# Reshaping a nanobody against a CENP-V/GFA domain

The surface this nanobody covers centers on a short, cysteine-bearing loop near the target's N-terminus, with neighboring loops, strands and a helical stretch around it. The target is a CENP-V/GFA domain-containing protein from Gammaproteobacteria, and the sequence may be just one domain of it.

Target sequence: MLSGSCLCGAVSYEIDAPIESASHCHCSQCRKAHGAAFATYGKVRREAFRYVAGADAVAEYHSSPGVTRTFCRHCGSNLQWLGGNEDPTYTSIALGTLDSPLPSVAQRHIYVGSKADWYVIADDLPQEHQY

Starting nanobody, 119 residues: QVQLQESGGGLVQAGGSLRLSCAASGIIIGTVSMAWYRQTPGKQRERIAIIIPGDITLYVDSVKGRFTISRDDAKNTMYLQMNSLIPEDTAVYYCNLQAWRGGEKVSFWGRGTQVTVSS

Co-folded model of the target and the binder:
């Protein structure tokens, strides 16, 4: 069982399955949504993810056709990424909101063709130009 | 040292009211999020109310309209006003405070106070 929460604590969630993989997404939407060089999302079965408190504080932003980003309306923490080309039985979780330790998971950089010009990837993780 | 002390629990008849208090020391509560949890035997603690900076409050559906969370920054104390109590509200009530220490989130808990609602 993994758990996480937003910055202000209004929203919390639990995950009762492993996070199967993590992506460091360098696309410009993720950079703008997080105010950062990239956003890190963990992939998990939708049925395993649940909001355990503060679901009514979760807001949605439909950032492109078929894509939904959820966040806490009070503090702005990003929570889920849903849709797009992702298998609909999965959801992606903004890993910066985890409160639990995360066991080693497979990680990769995606959309590195859109990487911020001021950031240098210095690890040996796999890189995908597009995803 | 951050310490939390709950008070105000007890036995009350259904339809009655209680006010719980959580006195904090070692931290100024106006800058942090604080919550009330409750636990019945054999179940996990559940958060029933939270107050976050800016005095924004959220409640679980089972207590909305009946319970009010508040705080008094001058007394460094959080409260839970519990009205229209029902036997299902019988539980140990815990005060919780979450603070950031050295870049890490740290939870602090009180010892709990028993609330028993008789029919």
């Amino acid at each position: 069982m993994l758990s996480g929460s937003c910055l202000c604590g209004a929203v919390s969630y639990e995950i009762d399955a492993p996070i199967e993989s993590a992506s460091h997404c360098h696309c410009s939407q993720c950079r703008k949504a997080h105010g950062a060089a990239f956003a890190t999302y963990g992939k998990v079965r939708r049925e395993a993810f649940r909001y355990v408190a503060g679901a009514d504080a979760v807001a949605e932003y439909h950032s492109s056709p078929g894509v939904t980003r959820t966040f806490c309306r009070h503090c702005g923490s990003n929570l889920q990424w849903l849709g797009g080309n992702e298998d609909p039985t999965y959801t992606s979780i903004a890993l910066g909101t985890l409160d639990s330790p995360l066991p080693s998971v497979a990680q990769r950089h995606i959309y590195v063709g859109s990487k911020a010009d001021w950031y240098v990837i210095a690890d040996d993780l796999p890189q995908e130009h597009q995803y | 040292q951050v310490q939390l002390q709950e008070s105000g629990g007890g036995l009350v008849q259904a339809g009655g009211s209680l006010r719980l208090s959580c006195a904090a020391s070692g931290i100024i509560i106006g800058t942090v999020s604080m919550a009330w949890y409750r636990q019945t035997p054999g179940k996990q603690r559940e958060r029933i109310a939270i107050i976050i900076p800016g005095d924004i409050t959220l409640y679980v559906d089972s207590v909305k309209g009946r319970f009010t969370i508040s705080r008094d920054d001058a007394k460094n104390t959080m409260y839970l006003q519990m009205n229209s109590l029902i036997p299902e509200d019988t539980a140990v009530y815990y005060c919780n405070l979450q603070a950031w220490r050295g870049g890490e989130k740290v939870s602090f808990w009180g010892r709990g106070t028993q609330v028993t609602v008789s029919s």

Every structure and binding effect here comes from computation, with no laboratory measurement. Residues are numbered sequentially along each chain, without an antibody numbering scheme. Each candidate makes replacements in the baseline, the best design so far, and is compared with it.

## Glutamine 98 to isoleucine

Problem: What happens when a polar side chain in the binder's CDR3 loop becomes hydrophobic?

Solution: With glutamine 98 to isoleucine, computed binding goes up. Neither residue makes steady contact with the target, so the contacts leave the gain unexplained. Ile98 joins the baseline.

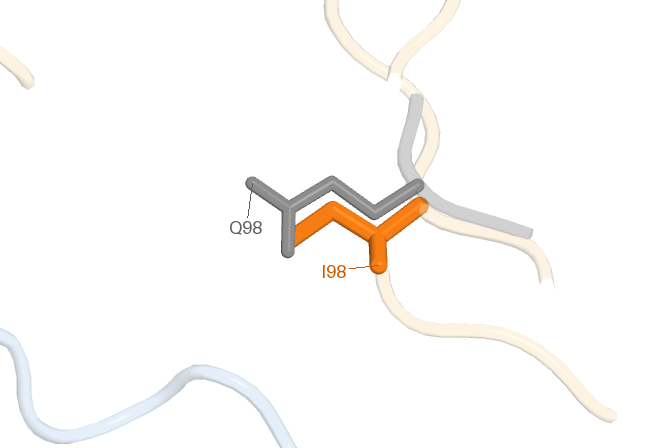
Glutamine 98 to isoleucine has no target residue near enough to draw; close-ups show the old side chain in gray, the new one in orange and target residues in blue. Throughout, dashed lines are the polar contacts of just the one model drawn; the text follows the consensus of the predictions, so the two can differ.

## Isoleucine 52 to tyrosine

Problem: How does an aromatic ring fare at this CDR2 position?

Solution: Changing isoleucine 52 to tyrosine gives a much poorer predicted binder. Ile52 rests against the target's Cys8 and His74, whereas the variant has no reliable bound arrangement. The longer, rigid ring may not fit between those residues. Ile52 stays.

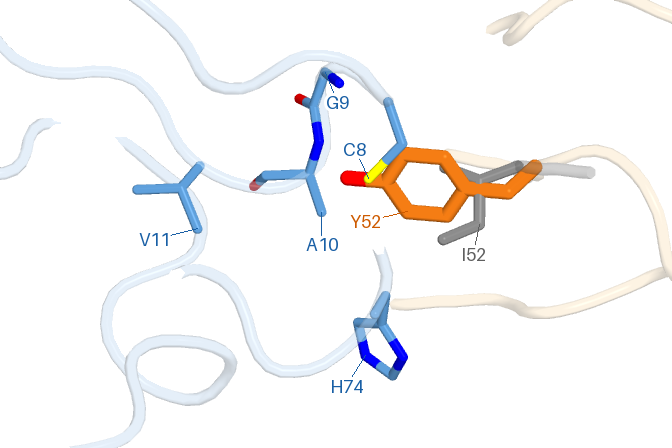
Isoleucine 52 to tyrosine, overlaid on the baseline pose, with target Cys8, Gly9, Ala10, Val11 and His74.

## Isoleucine 56 to asparagine

Problem: What does a polar residue of similar size do further along CDR2?

Solution: The isoleucine 56 to asparagine candidate is predicted to bind more weakly. Asn56 still lies against the target's His74, but the binder's Ile50 loses its contact with target Gly9. An amide may be a poorer partner for the histidine ring, letting CDR2 shift. The baseline keeps Ile56.

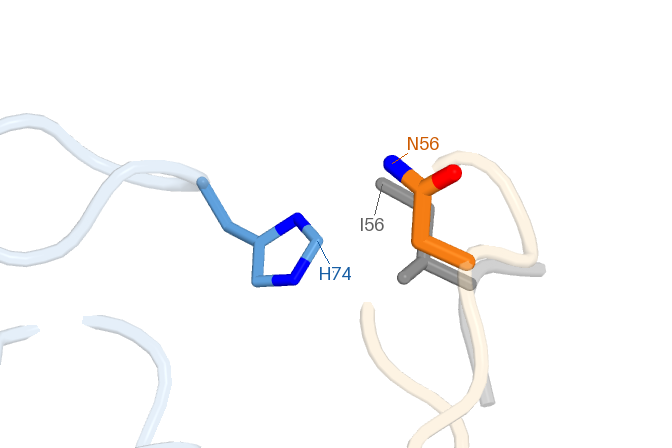
Isoleucine 56 to asparagine, beside target His74.

## Arginine 101 to glutamine

Problem: What is the effect of removing a positive charge from CDR3?

Solution: Arginine 101 to glutamine leaves computed binding about level. Neither side chain engages the target consistently, which fits the lack of effect. Arg101 is retained.

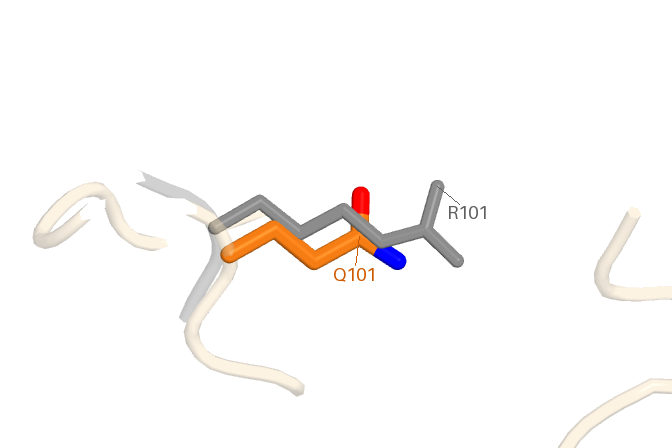
Arginine 101 to glutamine, with no target residue in drawing range.

## Lysine 105 to tyrosine

Problem: How does the binder respond when a CDR3 amine gives way to a phenol ring?

Solution: Computed binding goes down sharply with lysine 105 to tyrosine. Lys105 donates a hydrogen bond to the target's Ser5 and lies against its Asp99, forming a salt bridge. The variant cannot be placed on the target with confidence. Tyrosine can hydrogen-bond but has no positive charge to offer the aspartate, a likely cause. Lys105 remains.

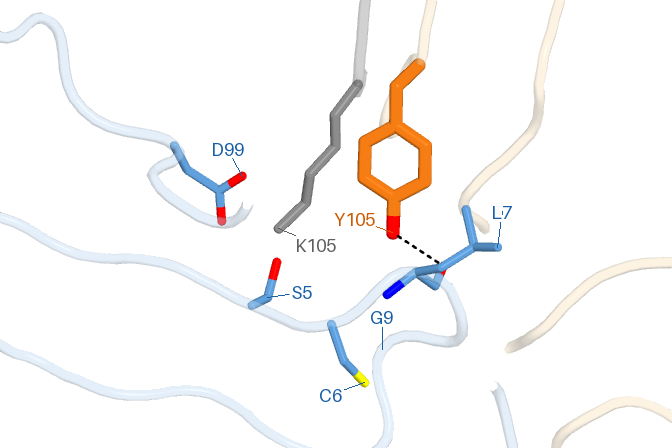
Lysine 105 to tyrosine, with target Ser5, Cys6, Leu7, Gly9 and Asp99.

## Isoleucine 52 to lysine

Problem: What about a flexible, charged side chain at this CDR2 position?

Solution: The isoleucine 52 to lysine candidate is expected to be a far weaker binder. Ile52's fit against target Cys8 and His74 gives way to an uncertain binding mode. Burying a charge is costly, and lysine, like tyrosine, is longer and more polar than isoleucine. The site seems to prefer a compact hydrophobic group, and Ile52 is kept.

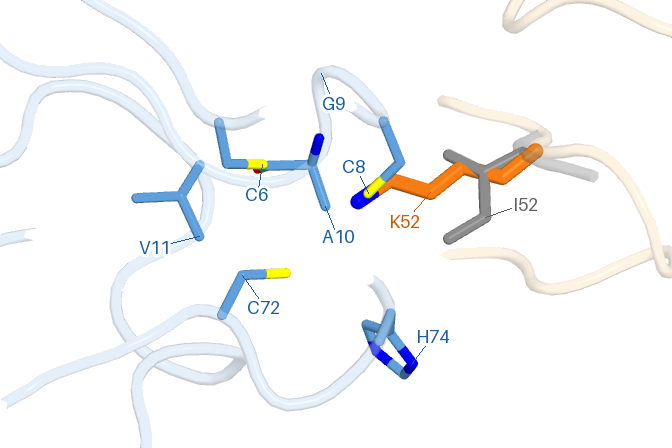
Isoleucine 52 to lysine, superimposed on the baseline pose, with target residues including Cys8, Gly9, Ala10 and His74.

## Isoleucine 56 to phenylalanine

Problem: How does a larger hydrophobic residue perform here in CDR2?

Solution: Isoleucine 56 to phenylalanine scores below the baseline. Both side chains touch the target's His74, so the contacts alone do not account for the drop. Together with asparagine, the result suggests that this position favors isoleucine's branched aliphatic shape over a flat ring or an amide. The replacement is dropped.

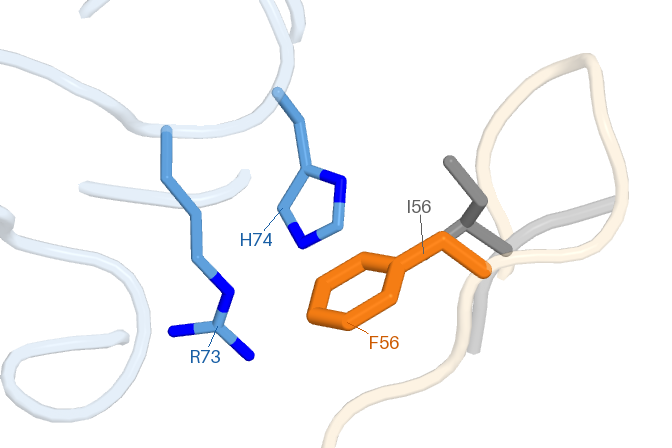
Isoleucine 56 to phenylalanine, near target Arg73 and His74.

## Threonine 31 to asparagine and glutamate 104 to glutamine

Problem: What comes of introducing amides in CDR1 and CDR3 together?

Solution: With threonine 31 to asparagine and glutamate 104 to glutamine, the nanobody is predicted to bind more tightly. Neither position has a lasting target contact before or after. Removing a negative charge next to the binder's Lys105 could ease its approach to target Asp99, but that is conjecture, and neither replacement is tested alone. Both are carried forward.

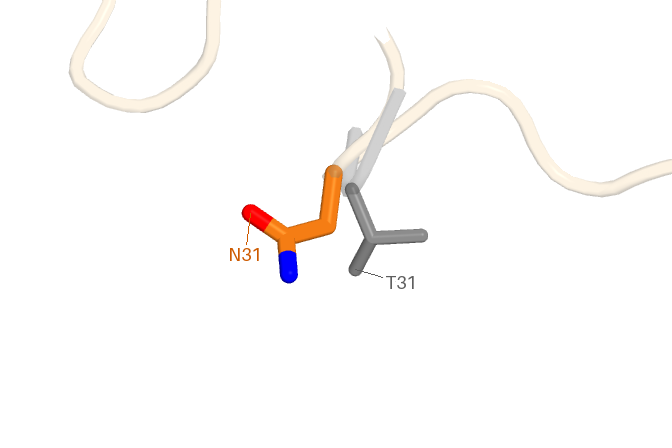
Threonine 31 to asparagine, with no target residue close enough to show.

## Arginine 101 to glutamine with Asn31 and Gln104

Problem: How does this CDR3 replacement behave in the updated baseline?

Solution: Arginine 101 to glutamine again makes essentially no difference to computed binding. Both residues still lack a steady partner on the target, so the charge appears to matter little in either background. The baseline is unchanged.

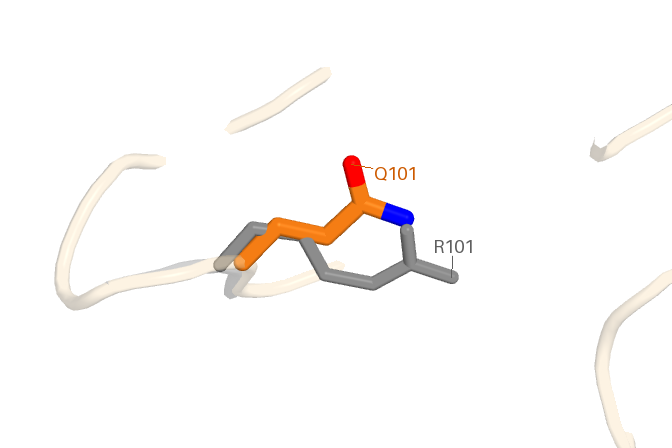
Arginine 101 to glutamine, with no target residue near enough to appear.

## Leucine 58 to phenylalanine

Problem: What follows from enlarging this CDR2 side chain to a ring?

Solution: Leucine 58 to phenylalanine scores far below the baseline. Here Leu58 only grazes the target's Ala10, Asp56, Ala57 and His74, yet the variant has no dependable docked position. Light contact need not mean spare room: leucine may occupy a gap that a ring would overfill. Leu58 stays.

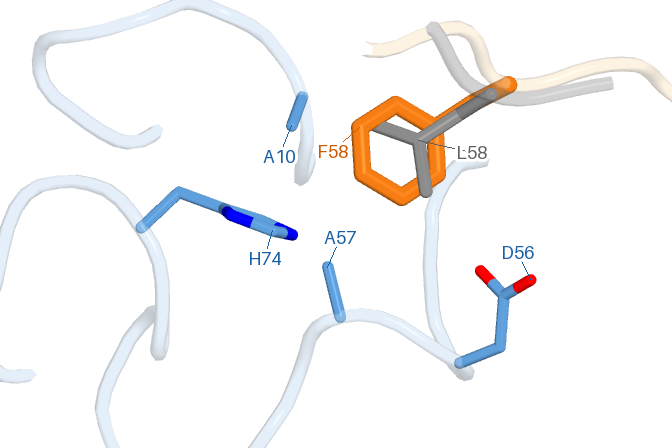
Leucine 58 to phenylalanine, among target Ala10, Asp56, Ala57 and His74.

## Isoleucine 98 to phenylalanine

Problem: What does an aromatic side chain do near the base of CDR3?

Solution: Changing isoleucine 98 to phenylalanine yields a better predicted binder. In the current baseline Ile98 just brushes the target's Gly9, while Phe98 settles against both Cys8 and Gly9. Glycine has no side chain, so its backbone offers an open surface that the ring can plausibly reach and cover. Phe98 enters the baseline.

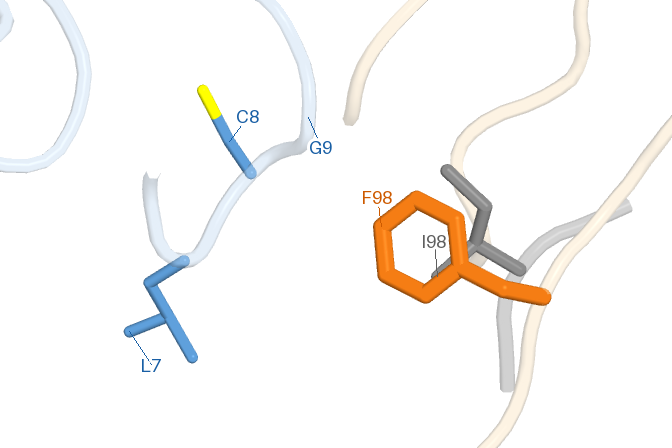
Isoleucine 98 to phenylalanine, beside target Leu7, Cys8 and Gly9.

## Lysine 105 to leucine

Problem: How does a purely aliphatic residue compare with lysine at this CDR3 position?

Solution: Lysine 105 to leucine is predicted to bind much more weakly, and no convincing complex emerges. Leucine can supply neither the hydrogen bond to target Ser5 nor the salt bridge to Asp99. Hydrocarbon alone appears to be a poor match for this polar patch, so Lys105 is kept.

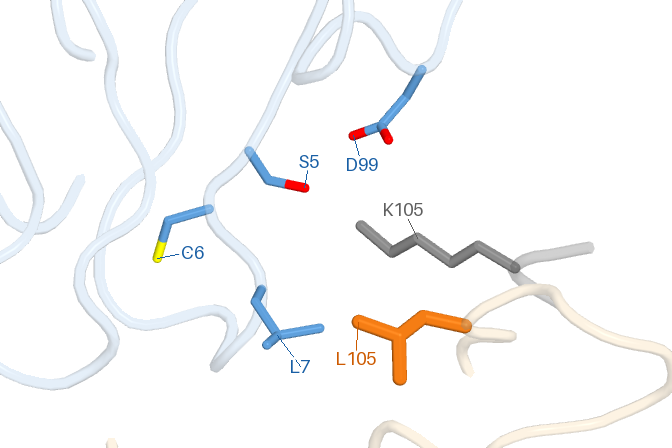
Lysine 105 to leucine, with target Ser5, Cys6, Leu7 and Asp99.

## Isoleucine 50 to alanine and phenylalanine 98 to serine

Problem: What happens when side chains in CDR2 and CDR3 shrink together?

Solution: Isoleucine 50 to alanine with phenylalanine 98 to serine sends computed binding steeply down. Ile50 covers target Gly9, and Phe98 covers Cys8 and Gly9, but neither smaller residue keeps a stable contact. The binder's Lys105 also loses its close packing with target Asp99. Uncovering the loop probably loosens the interface, though the loss cannot be divided between the replacements. Neither is adopted.

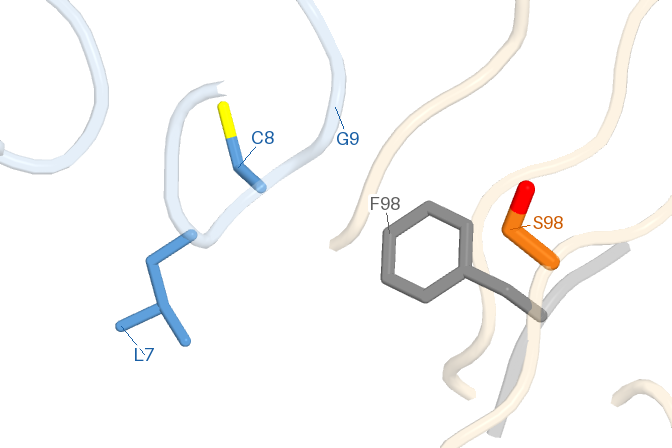
Phenylalanine 98 to serine, near target Leu7, Cys8 and Gly9.

## Lysine 105 to histidine

Problem: What is the effect of a different basic residue at this CDR3 position?

Solution: The lysine 105 to histidine candidate is a far poorer predicted binder. His105 only skims the target's Leu7, without lysine's bonds to Ser5 and Asp99, and the binder's Ile50 comes away from target Gly9. Histidine is shorter and mostly uncharged at neutral pH. As with tyrosine and leucine, the likely missing feature is a positive charge on a long, flexible arm. Lys105 stays.

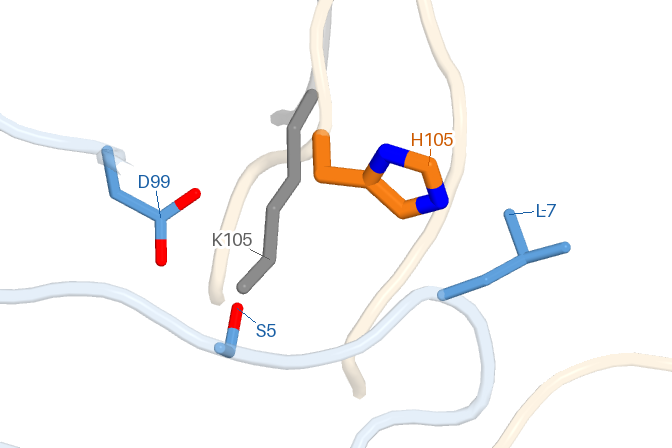
Lysine 105 to histidine, with target Ser5, Leu7 and Asp99.

## Serine 33 to tyrosine and phenylalanine 98 to tyrosine

Problem: How do tyrosines in both CDR1 and CDR3 affect the design?

Solution: Combining serine 33 to tyrosine with phenylalanine 98 to tyrosine gives what is expected to be a much weaker binder. In the baseline, Ser33 hydrogen-bonds to the backbone of target Cys8, and Phe98 lies over Cys8 and Gly9. The variant's placement is unresolved. Crowding at the loop is plausible, but this pair cannot show which tyrosine is responsible. Both are discarded.

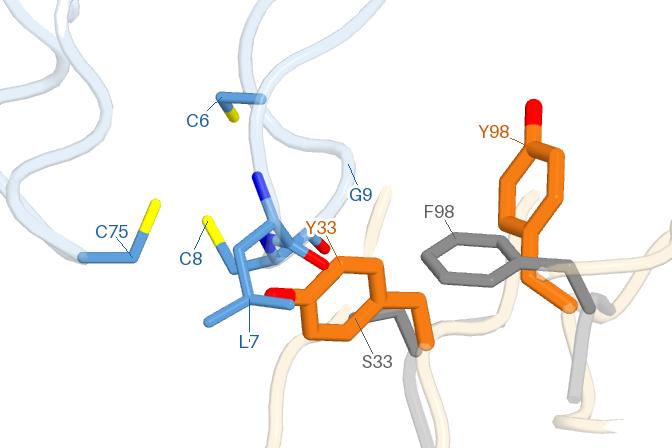
Serine 33 to tyrosine and phenylalanine 98 to tyrosine, laid over the baseline pose, with target Cys6, Leu7, Cys8, Gly9 and Cys75.

## Phenylalanine 98 to valine

Problem: How does a small, branched hydrophobic residue fare at this CDR3 position?

Solution: With phenylalanine 98 to valine, computed binding goes down. Val98 has no steady hold on the target, where the ring contacts Cys8 and Gly9. Isoleucine also trails phenylalanine, so reach seems to matter as well as hydrophobicity. Phe98 is retained.

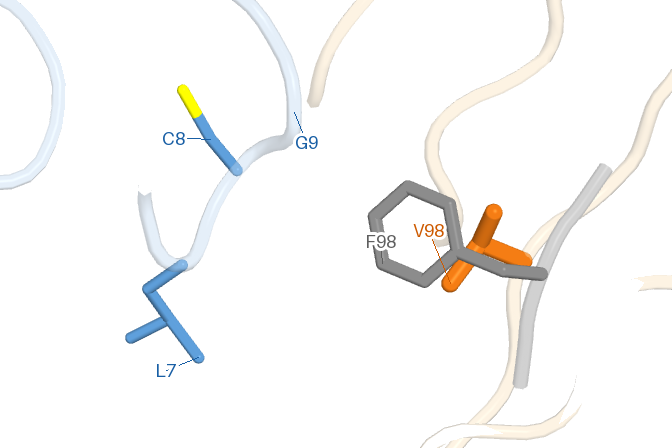
Phenylalanine 98 to valine, beside target Leu7, Cys8 and Gly9.

## Serine 33 to isoleucine

Problem: What happens when a small CDR1 hydroxyl residue becomes a branched hydrocarbon?

Solution: Serine 33 to isoleucine scores far below the baseline, with no trustworthy bound structure. Isoleucine adds bulk and lacks the hydroxyl that bonds to the backbone of target Cys8. A need for a small polar residue would explain this, and would also fit the double-tyrosine result. Ser33 remains.

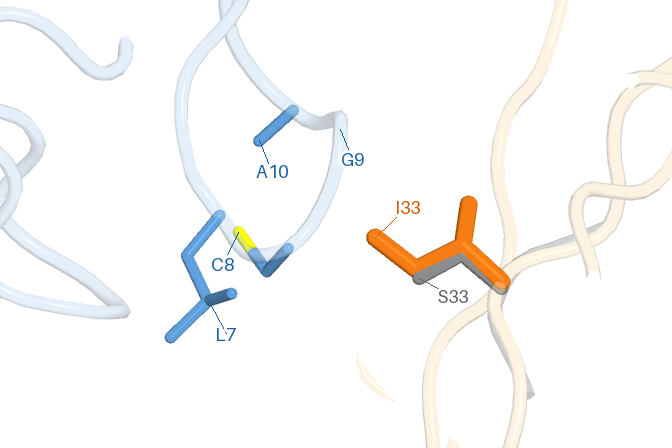
Serine 33 to isoleucine, overlaid on the baseline pose, with target Leu7, Cys8, Gly9 and Ala10.

## The resulting design

The best design carries threonine 31 to asparagine, glutamate 104 to glutamine, and glutamine 98 to phenylalanine, reached by way of isoleucine. It is predicted to bind much more tightly than the starting nanobody, although its interface is modelled with only moderate confidence.

Final sequence: QVQLQESGGGLVQAGGSLRLSCAASGIIIGNVSMAWYRQTPGKQRERIAIIIPGDITLYVDSVKGRFTISRDDAKNTMYLQMNSLIPEDTAVYYCNLFAWRGGQKVSFWGRGTQVTVSS

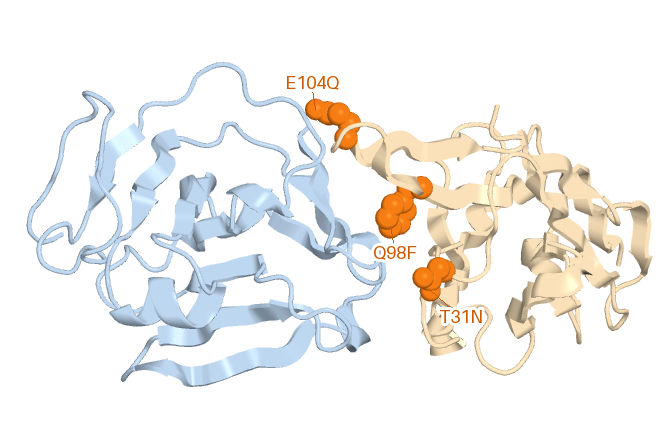
The whole final complex, with the target in pale blue, the binder in pale orange and the side chains that differ from the start as orange spheres.

## What this target wants from a binder

The predictions favor a close, mostly hydrophobic cover over the target's loop from Leu7 to Ala10 and the nearby His74. On the binder, that means an aromatic Phe98 over Cys8 and Gly9, alongside Ile50, and aliphatic side chains at Ile52, Ile56 and Leu58. Polar anchors complete the fit: a small Ser33 for the Cys8 backbone, and a long, positive Lys105 for Ser5 and Asp99.

Other modelled contacts are never varied, so their importance is untested. The binder's Arg47 hydrogen-bonds to the backbone of target Gly9 and Ala10 and leans on Ala53, its Lys64 pairs with target Asp56, and its Trp100 rests on target Leu7. Away from the contacts, Asn31 and Gln104 are favored as a pair, and position 101 accepts arginine or glutamine.

The predictions argue against rings at binder positions 52, 56 and 58, charge at 52, an amide at 56, bulk at 33, a smaller side chain at 98, and giving up the lysine at 105.